Client: What is the target, and where does the binder sit on it?

Consultant: It is an acyl carrier protein from Burkholderia, possibly a single domain of it. The site spans helices and loops, with an acidic stretch beside a hydrophobic patch.

Client: Here is the target sequence: MSESLQFKEPIRKRLAELLKDREIGDDDDFFDLGASSLSIVELQVKIEEDLGVTVPTAKLMLAPTLAGWTGLYRAAAVAATAVEK

And here is the starting nanobody: EVQLLESGGGEVQPGGSLRLSCAASGFTLSSQWASWYRQAPGKQREWVSTINTEGETAYAESVKGRFTISRDNAKNTLYLQMSSLRAEDTAVYYCATWIVIDVGGILLPLDRYWGQGTLVTVKP

Structure prediction before any mutation:
Amino acid sequence: MSESLQFKEPIRKRLAELLKDREIGDDDDFFDLGASSLSIVELQVKIEEDLGVTVPTAKLMLAPTLAGWTGLYRAAAVAATAVEK
Amino acid sequence: EVQLLESGGGEVQPGGSLRLSCAASGFTLSSQWASWYRQAPGKQREWVSTINTEGETAYAESVKGRFTISRDNAKNTLYLQMSSLRAEDTAVYYCATWIVIDVGGILLPLDRYWGQGTLVTVKP
Repeated sequence: MSESLQFKEPIRKRLAELLKDREIGDDDDFFDLGASSLSIVELQVKIEEDLGVTVPTAKLMLAPTLAGWTGLYRAAAVAATAVEK
Repeated sequence: EVQLLESGGGEVQPGGSLRLSCAASGFTLSSQWASWYRQAPGKQREWVSTINTEGETAYAESVKGRFTISRDNAKNTLYLQMSSLRAEDTAVYYCATWIVIDVGGILLPLDRYWGQGTLVTVKP
């Protein structure tokens, strides 16, 4: 199973819960979809509980899209794995 | 009064380059986060790139490696250097600045002021 699918689907699920099942494209900006910064921070907390990986809030806010967050969490997970080895 | 004015749009051949400018007035651009967005006819507006107050940048996957966001603090101007342009890059390009607040030492973007947009057309 691809690691990118392992990150993207949990993020999409939480985002859909926040946005009440709106259709979410990979490059749709979360603020254009109706999210607030506070709701996005709440989303971050839930995703990080789901994935067991963290990314600084400032980096997440810089790229506020499904594709952007997927890439950030995947990179963080790869870095964490490399340190363990 | 806060104003953002985009310029530099026009027609270009595939593979060509353009540099868009966004002149800011009424505030110091380098004190704010700034972004480029674009909207093609019949599509939702999409995020292109952001630069924060510390100069960190992020890009949409569709433009990574082809577009570069930058700013010139002396001119109070944001730029988007576009290269290797493709037909799918045809859109009205907007700059935006973010209002941010400090919550527990973390800057959170709240809302955006928008420019009027500049049209980029990549010929077929």

How do they meet?

Consultant: All structures and binding effects here are computed, not measured. Numbering runs sequentially along each chain, with no antibody scheme. The binder's W33 in CDR1 and T50, N52 and A58 in CDR2 gather around target L62. In CDR3, W98 and P109 rest against target F31, while R112 forms salt bridges with target D29 and D32. Framework residues Y37, R45 and W47 also reach those acids.

Client: What does E54D/W98R/I99E do?

Consultant: It ranks far higher than the start and becomes the running best. Binder R98 lies against target F31, as the tryptophan did, and positions 54 and 99 make no lasting contact before or after. Binder T50 gains a hydrogen bond to the target's L62 backbone, and binder L107 and L108 pick up target A58 and L38, respectively. Arginine may suit the acidic surroundings, but no substitution can be credited alone.

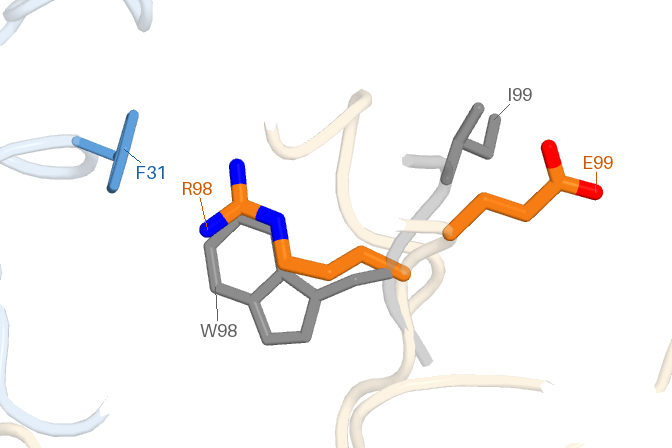
W98R and I99E with target F31, showing old side chains in gray, new ones in orange and the target in blue. Each close-up shows one of several predicted models, with close polar atoms joined by dashes; a bond that most other predictions lack is treated as absent in the text.

Client: Building on that, what about N52E/R98E?

Consultant: This variant ranks far lower. In the running best, N52 touches target L62 and R98 touches target F31, but the variant has no reliable placement to compare. Adding negative charge against an acidic site plausibly causes repulsion.

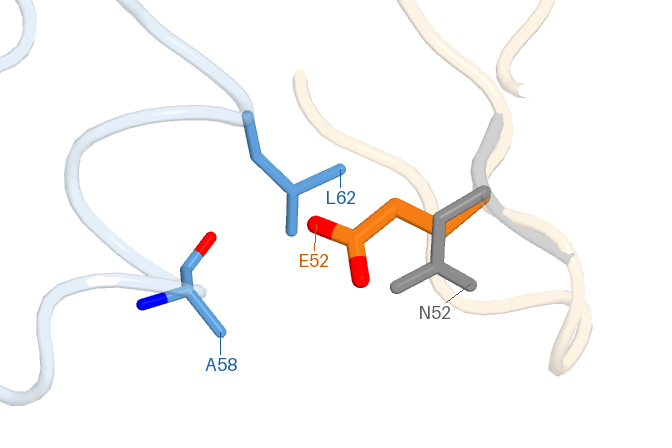
N52E overlaid on the earlier pose, with target A58 and L62.

Client: How does W33G/R98G/R112Y fare?

Consultant: It is predicted to be very harmful, and its position on the target is uncertain. The glycines remove side chains that covered target M61, L62 and F31, while tyrosine cannot reproduce the salt bridges to target D29 and D32. Any of these losses could matter.

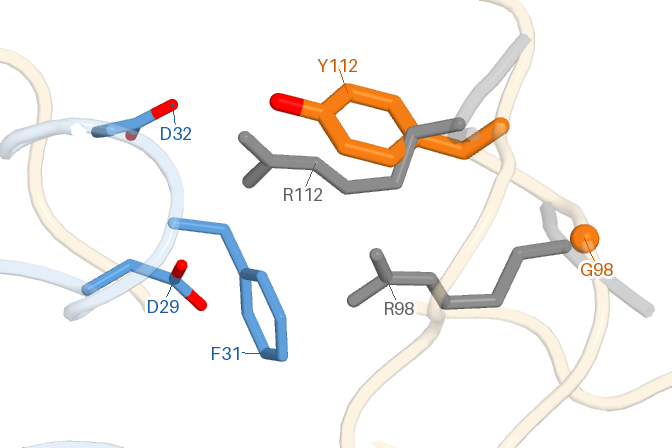
R112Y and R98G laid onto the earlier pose, with target D29, F31 and D32.

Client: And A58Y/R98N?

Consultant: Predicted binding is much weaker, with no dependable arrangement of the complex. The binder's small A58 sat against target L62, where a tyrosine may be too bulky. Asparagine also lacks the reach and charge that arginine had beside target F31.

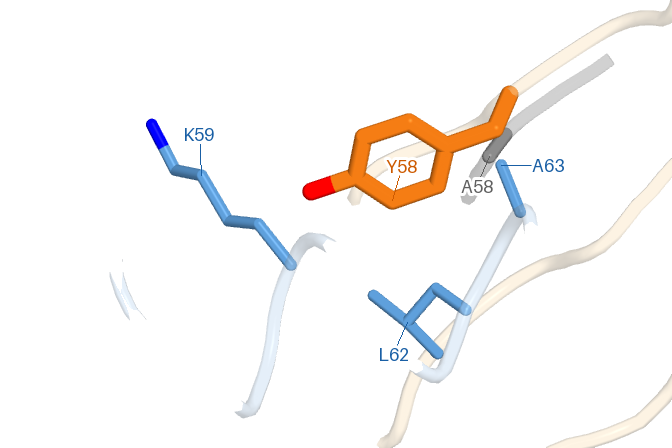
The binder's A58Y with target K59, L62 and A63.

Client: What happens with W33G/R98W?

Consultant: It ranks far below the running best, and the binder shifts. Where W33 covered target M61 and L62, G33 only grazes L62. The restored W98 touches target F31 and M61 and hydrogen-bonds to the latter's backbone, but binder N52 and A58 leave target L62. New contacts, including a hydrogen bond from binder S35 to that leucine's backbone, apparently fail to replace the lost packing.

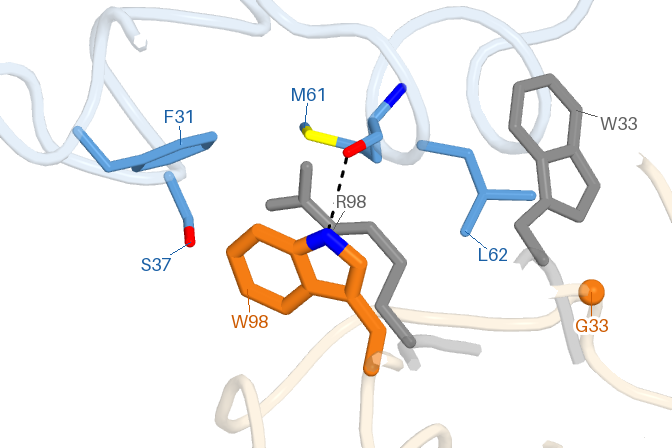
R98W and W33G with target F31, S37, M61 and L62, the old binder laid onto the new pose.

Client: What about T50M/L108N?

Consultant: The pair is predicted to do considerable harm. Methionine lacks the hydroxyl of binder T50, which hydrogen-bonded to the target's L62 backbone, and asparagine puts a polar group where leucine met target S37 and L38. Both are possible causes, though the new geometry is unresolved.

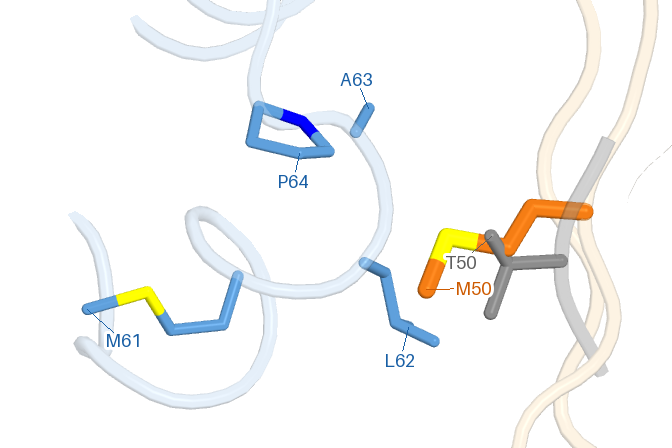
T50M with target M61, L62, A63 and P64.

Client: How does R98W/P109L compare?

Consultant: It ranks much lower. Both binder positions still touch target F31, and L109 keeps proline's contact with target M61 and its backbone hydrogen bond to target S37. Binder W47 even gains target P64, so the contacts do not explain the drop.

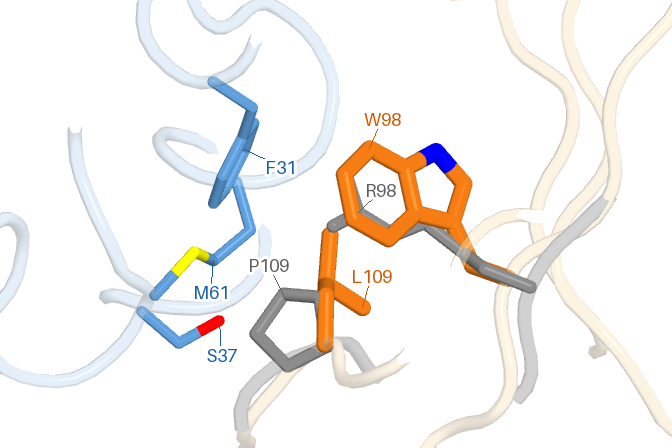
P109L and R98W with target F31, S37 and M61.

Client: And W33M/R98L?

Consultant: This variant is predicted to bind far more weakly and cannot be placed with confidence. Methionine replaces a broad ring over target M61 and L62, and leucine removes the charge beside target F31. Being hydrophobic seems insufficient for at least one of these positions.

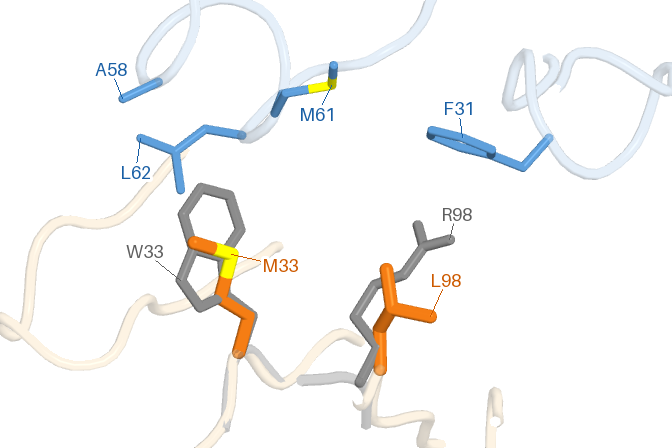
W33M and R98L superimposed on the earlier pose, with target F31, A58, M61 and L62.

Client: What comes of R98Q/L108V/R112K?

Consultant: A far lower rank, with no clear binding mode. Glutamine drops the charge near target F31, valine shortens the side chain that reached target S37 and L38, and lysine changes the group facing target D29 and D32. Lysine stays positive, but may not bridge both acids as arginine's flat, branched tip did.

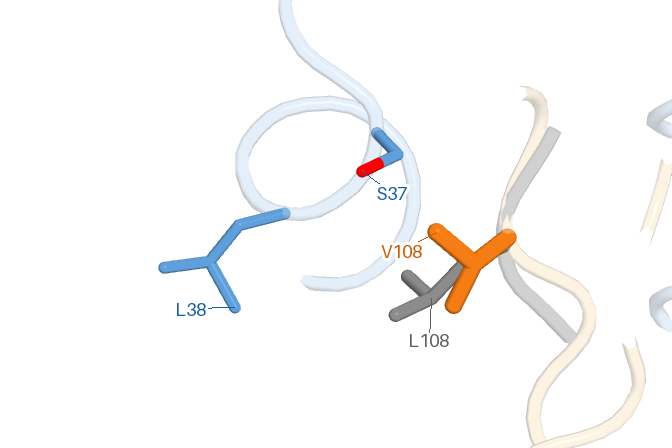
L108V with target S37 and L38.

Client: What does I106Y/L107I/R112T do?

Consultant: It is predicted to be strongly harmful. Binder Y106 keeps target V41 and adds target T57, but I107 only brushes target T57 and M61, whereas leucine rested on target T57 and A58. Binder T112 loses the salt bridges and the contact with target F31. Binder R98 now pairs with target D29, which seemingly does not compensate.

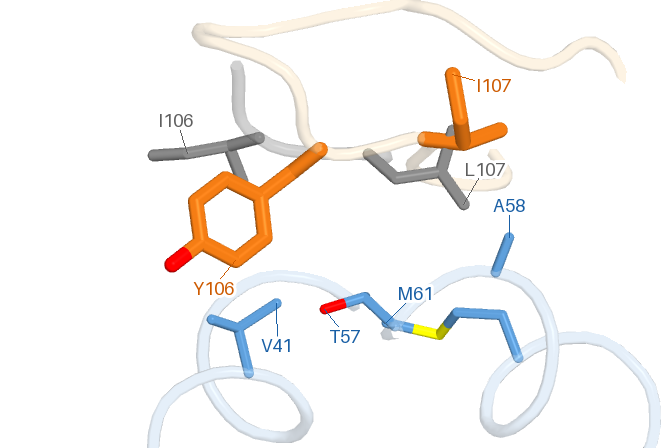
L107I and I106Y with target V41, T57, A58 and M61.

Client: How about N52Y/P109L?

Consultant: It falls far lower in rank, and its docking is uncertain. Tyrosine might crowd target L62 where asparagine fitted, while leucine gives up proline's rigid ring against target F31 and M61. Both variants with P109L so far carry another substitution, so its own effect is unknown.

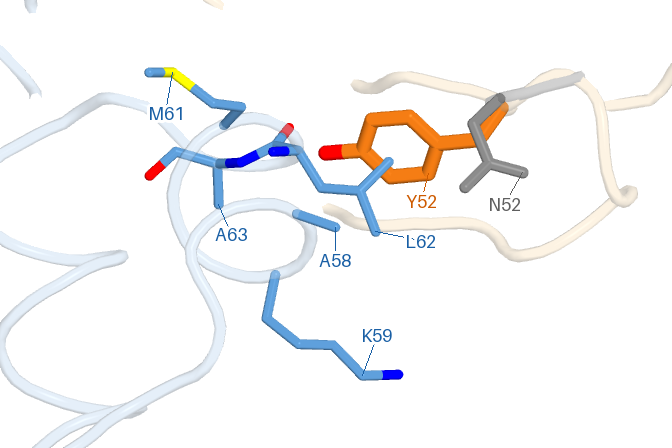
N52Y overlaid on the earlier pose, with target A58, K59, M61, L62 and A63.

Client: And Q32Y/E56S/L110P?

Consultant: Much weaker binding is predicted, without a trustworthy model of the complex. The old contacts explain little: binder Q32 and L110 had no stable partner on the target, and E56 merely skimmed target K59 and L62. Proline at 110 could distort CDR3, but that is conjecture.

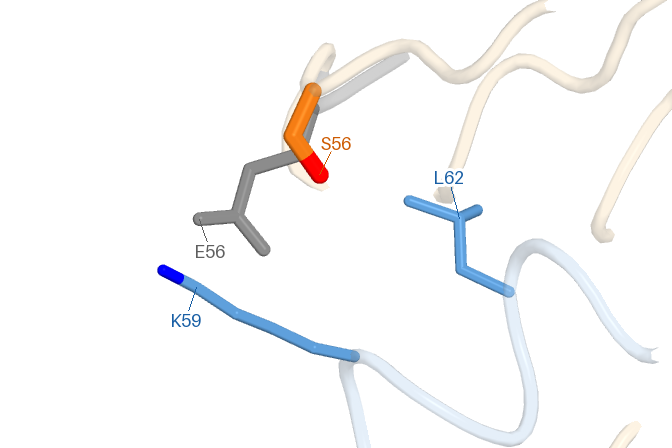
E56S with target K59 and L62.

Client: Where does W33M/P109S/R112Y land?

Consultant: It ranks far lower, with no settled placement. The original side chains covered target F31, M61 and L62 and paired with target D29 and D32, so the variant probably erodes both the hydrophobic and the charged parts of the interface.

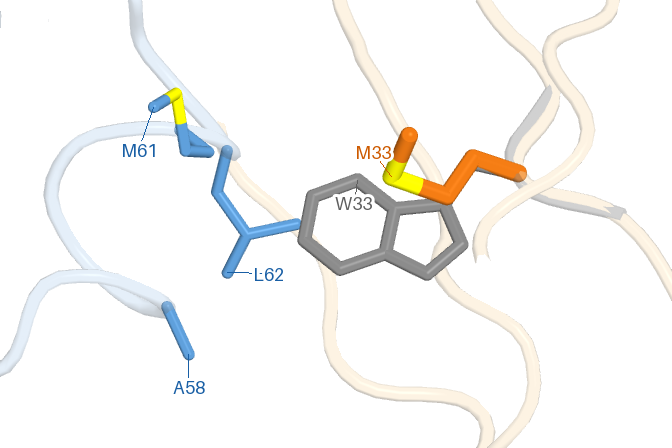
W33M laid onto the earlier pose, with target A58, M61 and L62.

Client: What about T50N/E56D/A58K?

Consultant: These CDR2 substitutions are predicted to be very harmful together. All three positions bordered target L62, though E56 only faintly. The new contacts are uncertain, but a polar amide and a long, charged lysine seem poor neighbors for a leucine.

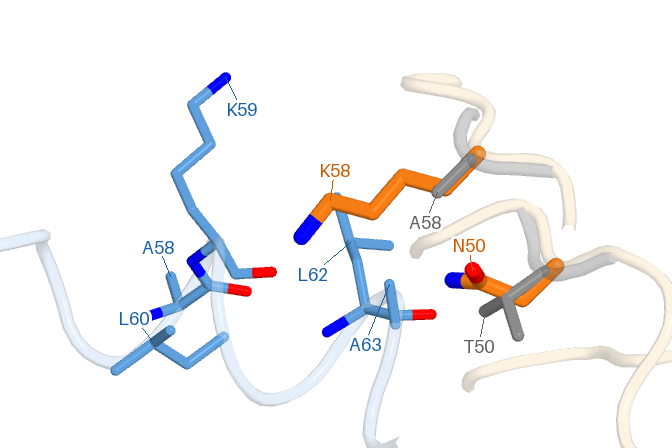
The binder's T50N and A58K on the earlier pose, with target A58, K59, L60, L62 and A63.

Client: How does E56W/R98V do?

Consultant: It is expected to bind much more weakly, and no convincing pose emerges. Tryptophan adds bulk at a marginal contact with target K59 and L62. Valine, short and uncharged, may be unable to fill arginine's place beside target F31.

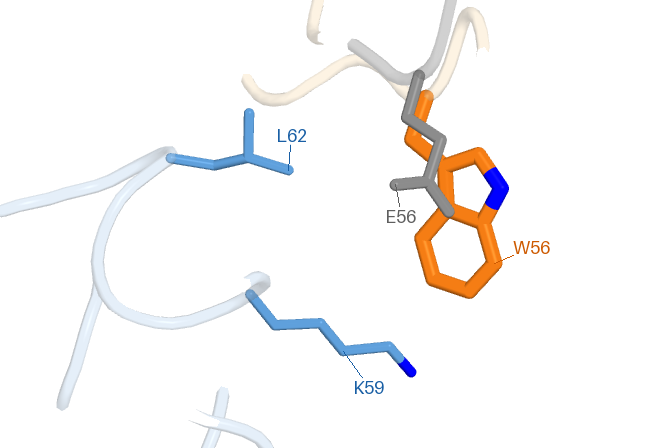
E56W with target K59 and L62.

Client: And W33R/N52F/E56T?

Consultant: That ranks far lower, with its orientation in doubt. Arginine brings charge to where tryptophan covered the nonpolar target M61 and L62, and phenylalanine enlarges another neighbor of that leucine. Either could spoil the fit, while threonine replaces a residue that hardly made contact.

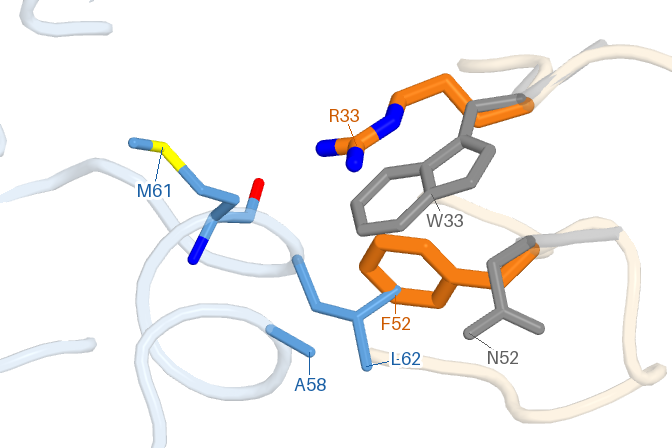
W33R and N52F superimposed on the earlier pose, with target A58, M61 and L62.

Client: What is the effect of N52M/R112N?

Consultant: The prediction is a large loss of binding strength. Methionine lengthens the side chain beside target L62, and neutral asparagine cannot form salt bridges with target D29 and D32. Lost charge pairing is a reasonable suspect, although the modelled complex is too uncertain to confirm it.

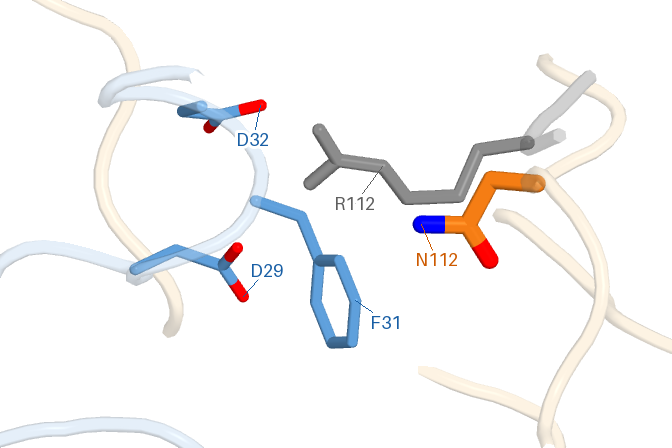
R112N with target D29, F31 and D32.

Client: What about R98K/L108R?

Consultant: It ranks much lower and lacks a credible placement. Lysine keeps the charge near target F31 but changes its shape, while arginine replaces the leucine against target S37 and L38. Extra positive charge evidently does not guarantee a better fit to this acidic target.

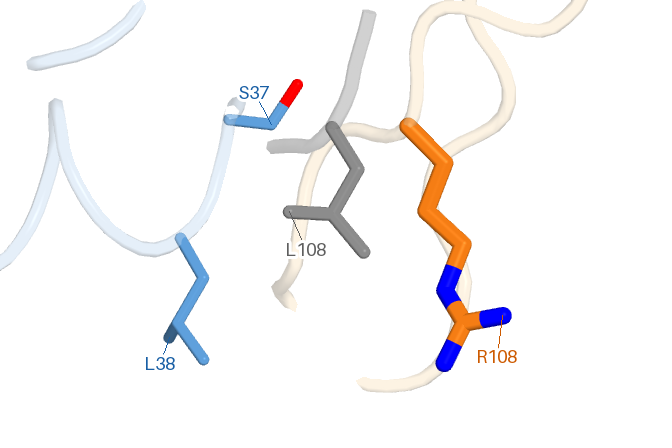
L108R with target S37 and L38.

Client: How does V103G/P109F fare?

Consultant: It ranks higher and becomes the running best. Like proline, F109 contacts target F31 and M61 and keeps the backbone hydrogen bond to target S37. Binder position 103 has no lasting contact either way, and L108 loses target S37 and L38. An aromatic ring may fill the hydrophobic patch better, but the contacts do not establish that, and glycine could help by letting the loop adjust.

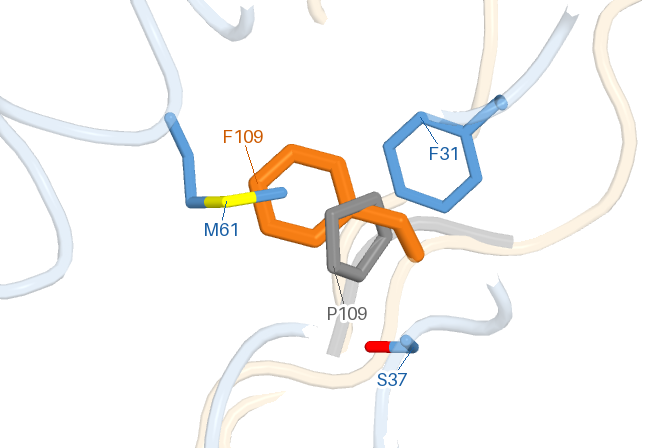
P109F with target F31, S37 and M61.

Client: Which design is best overall?

Consultant: The one carrying E54D/W98R/I99E/V103G/P109F. It ranks far higher than the start, and its interface is predicted with moderate confidence. Its sequence is: EVQLLESGGGEVQPGGSLRLSCAASGFTLSSQWASWYRQAPGKQREWVSTINTDGETAYAESVKGRFTISRDNAKNTLYLQMSSLRAEDTAVYYCATREVIDGGGILLFLDRYWGQGTLVTVKP

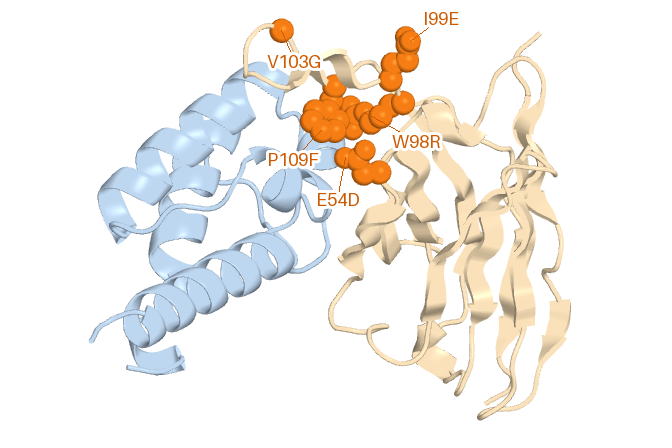
The whole final complex, with the target pale blue, the binder pale orange and side chains that differ from the start as orange spheres.

Client: So what does this target want from a binder?

Consultant: The predictions favor hydrophobic cover for target F31, M61 and L62, with arginines near the target's acidic stretch. On the binder, that means a broad aromatic W33 and compact T50, N52 and A58 around target L62, with T50 hydrogen-bonding to its backbone. In CDR3, they favor R98 and F109 against target F31, L107 against target A58, and R112 bridging target D29 and D32. Framework Y37, R45 and W47 also carry contacts, though no variant tests them.

The predictions argue against shrinking W33, crowding or charging the CDR2 residues around target L62, and replacing R98 or R112. Because every variant combines substitutions, these preferences for individual positions remain inferences.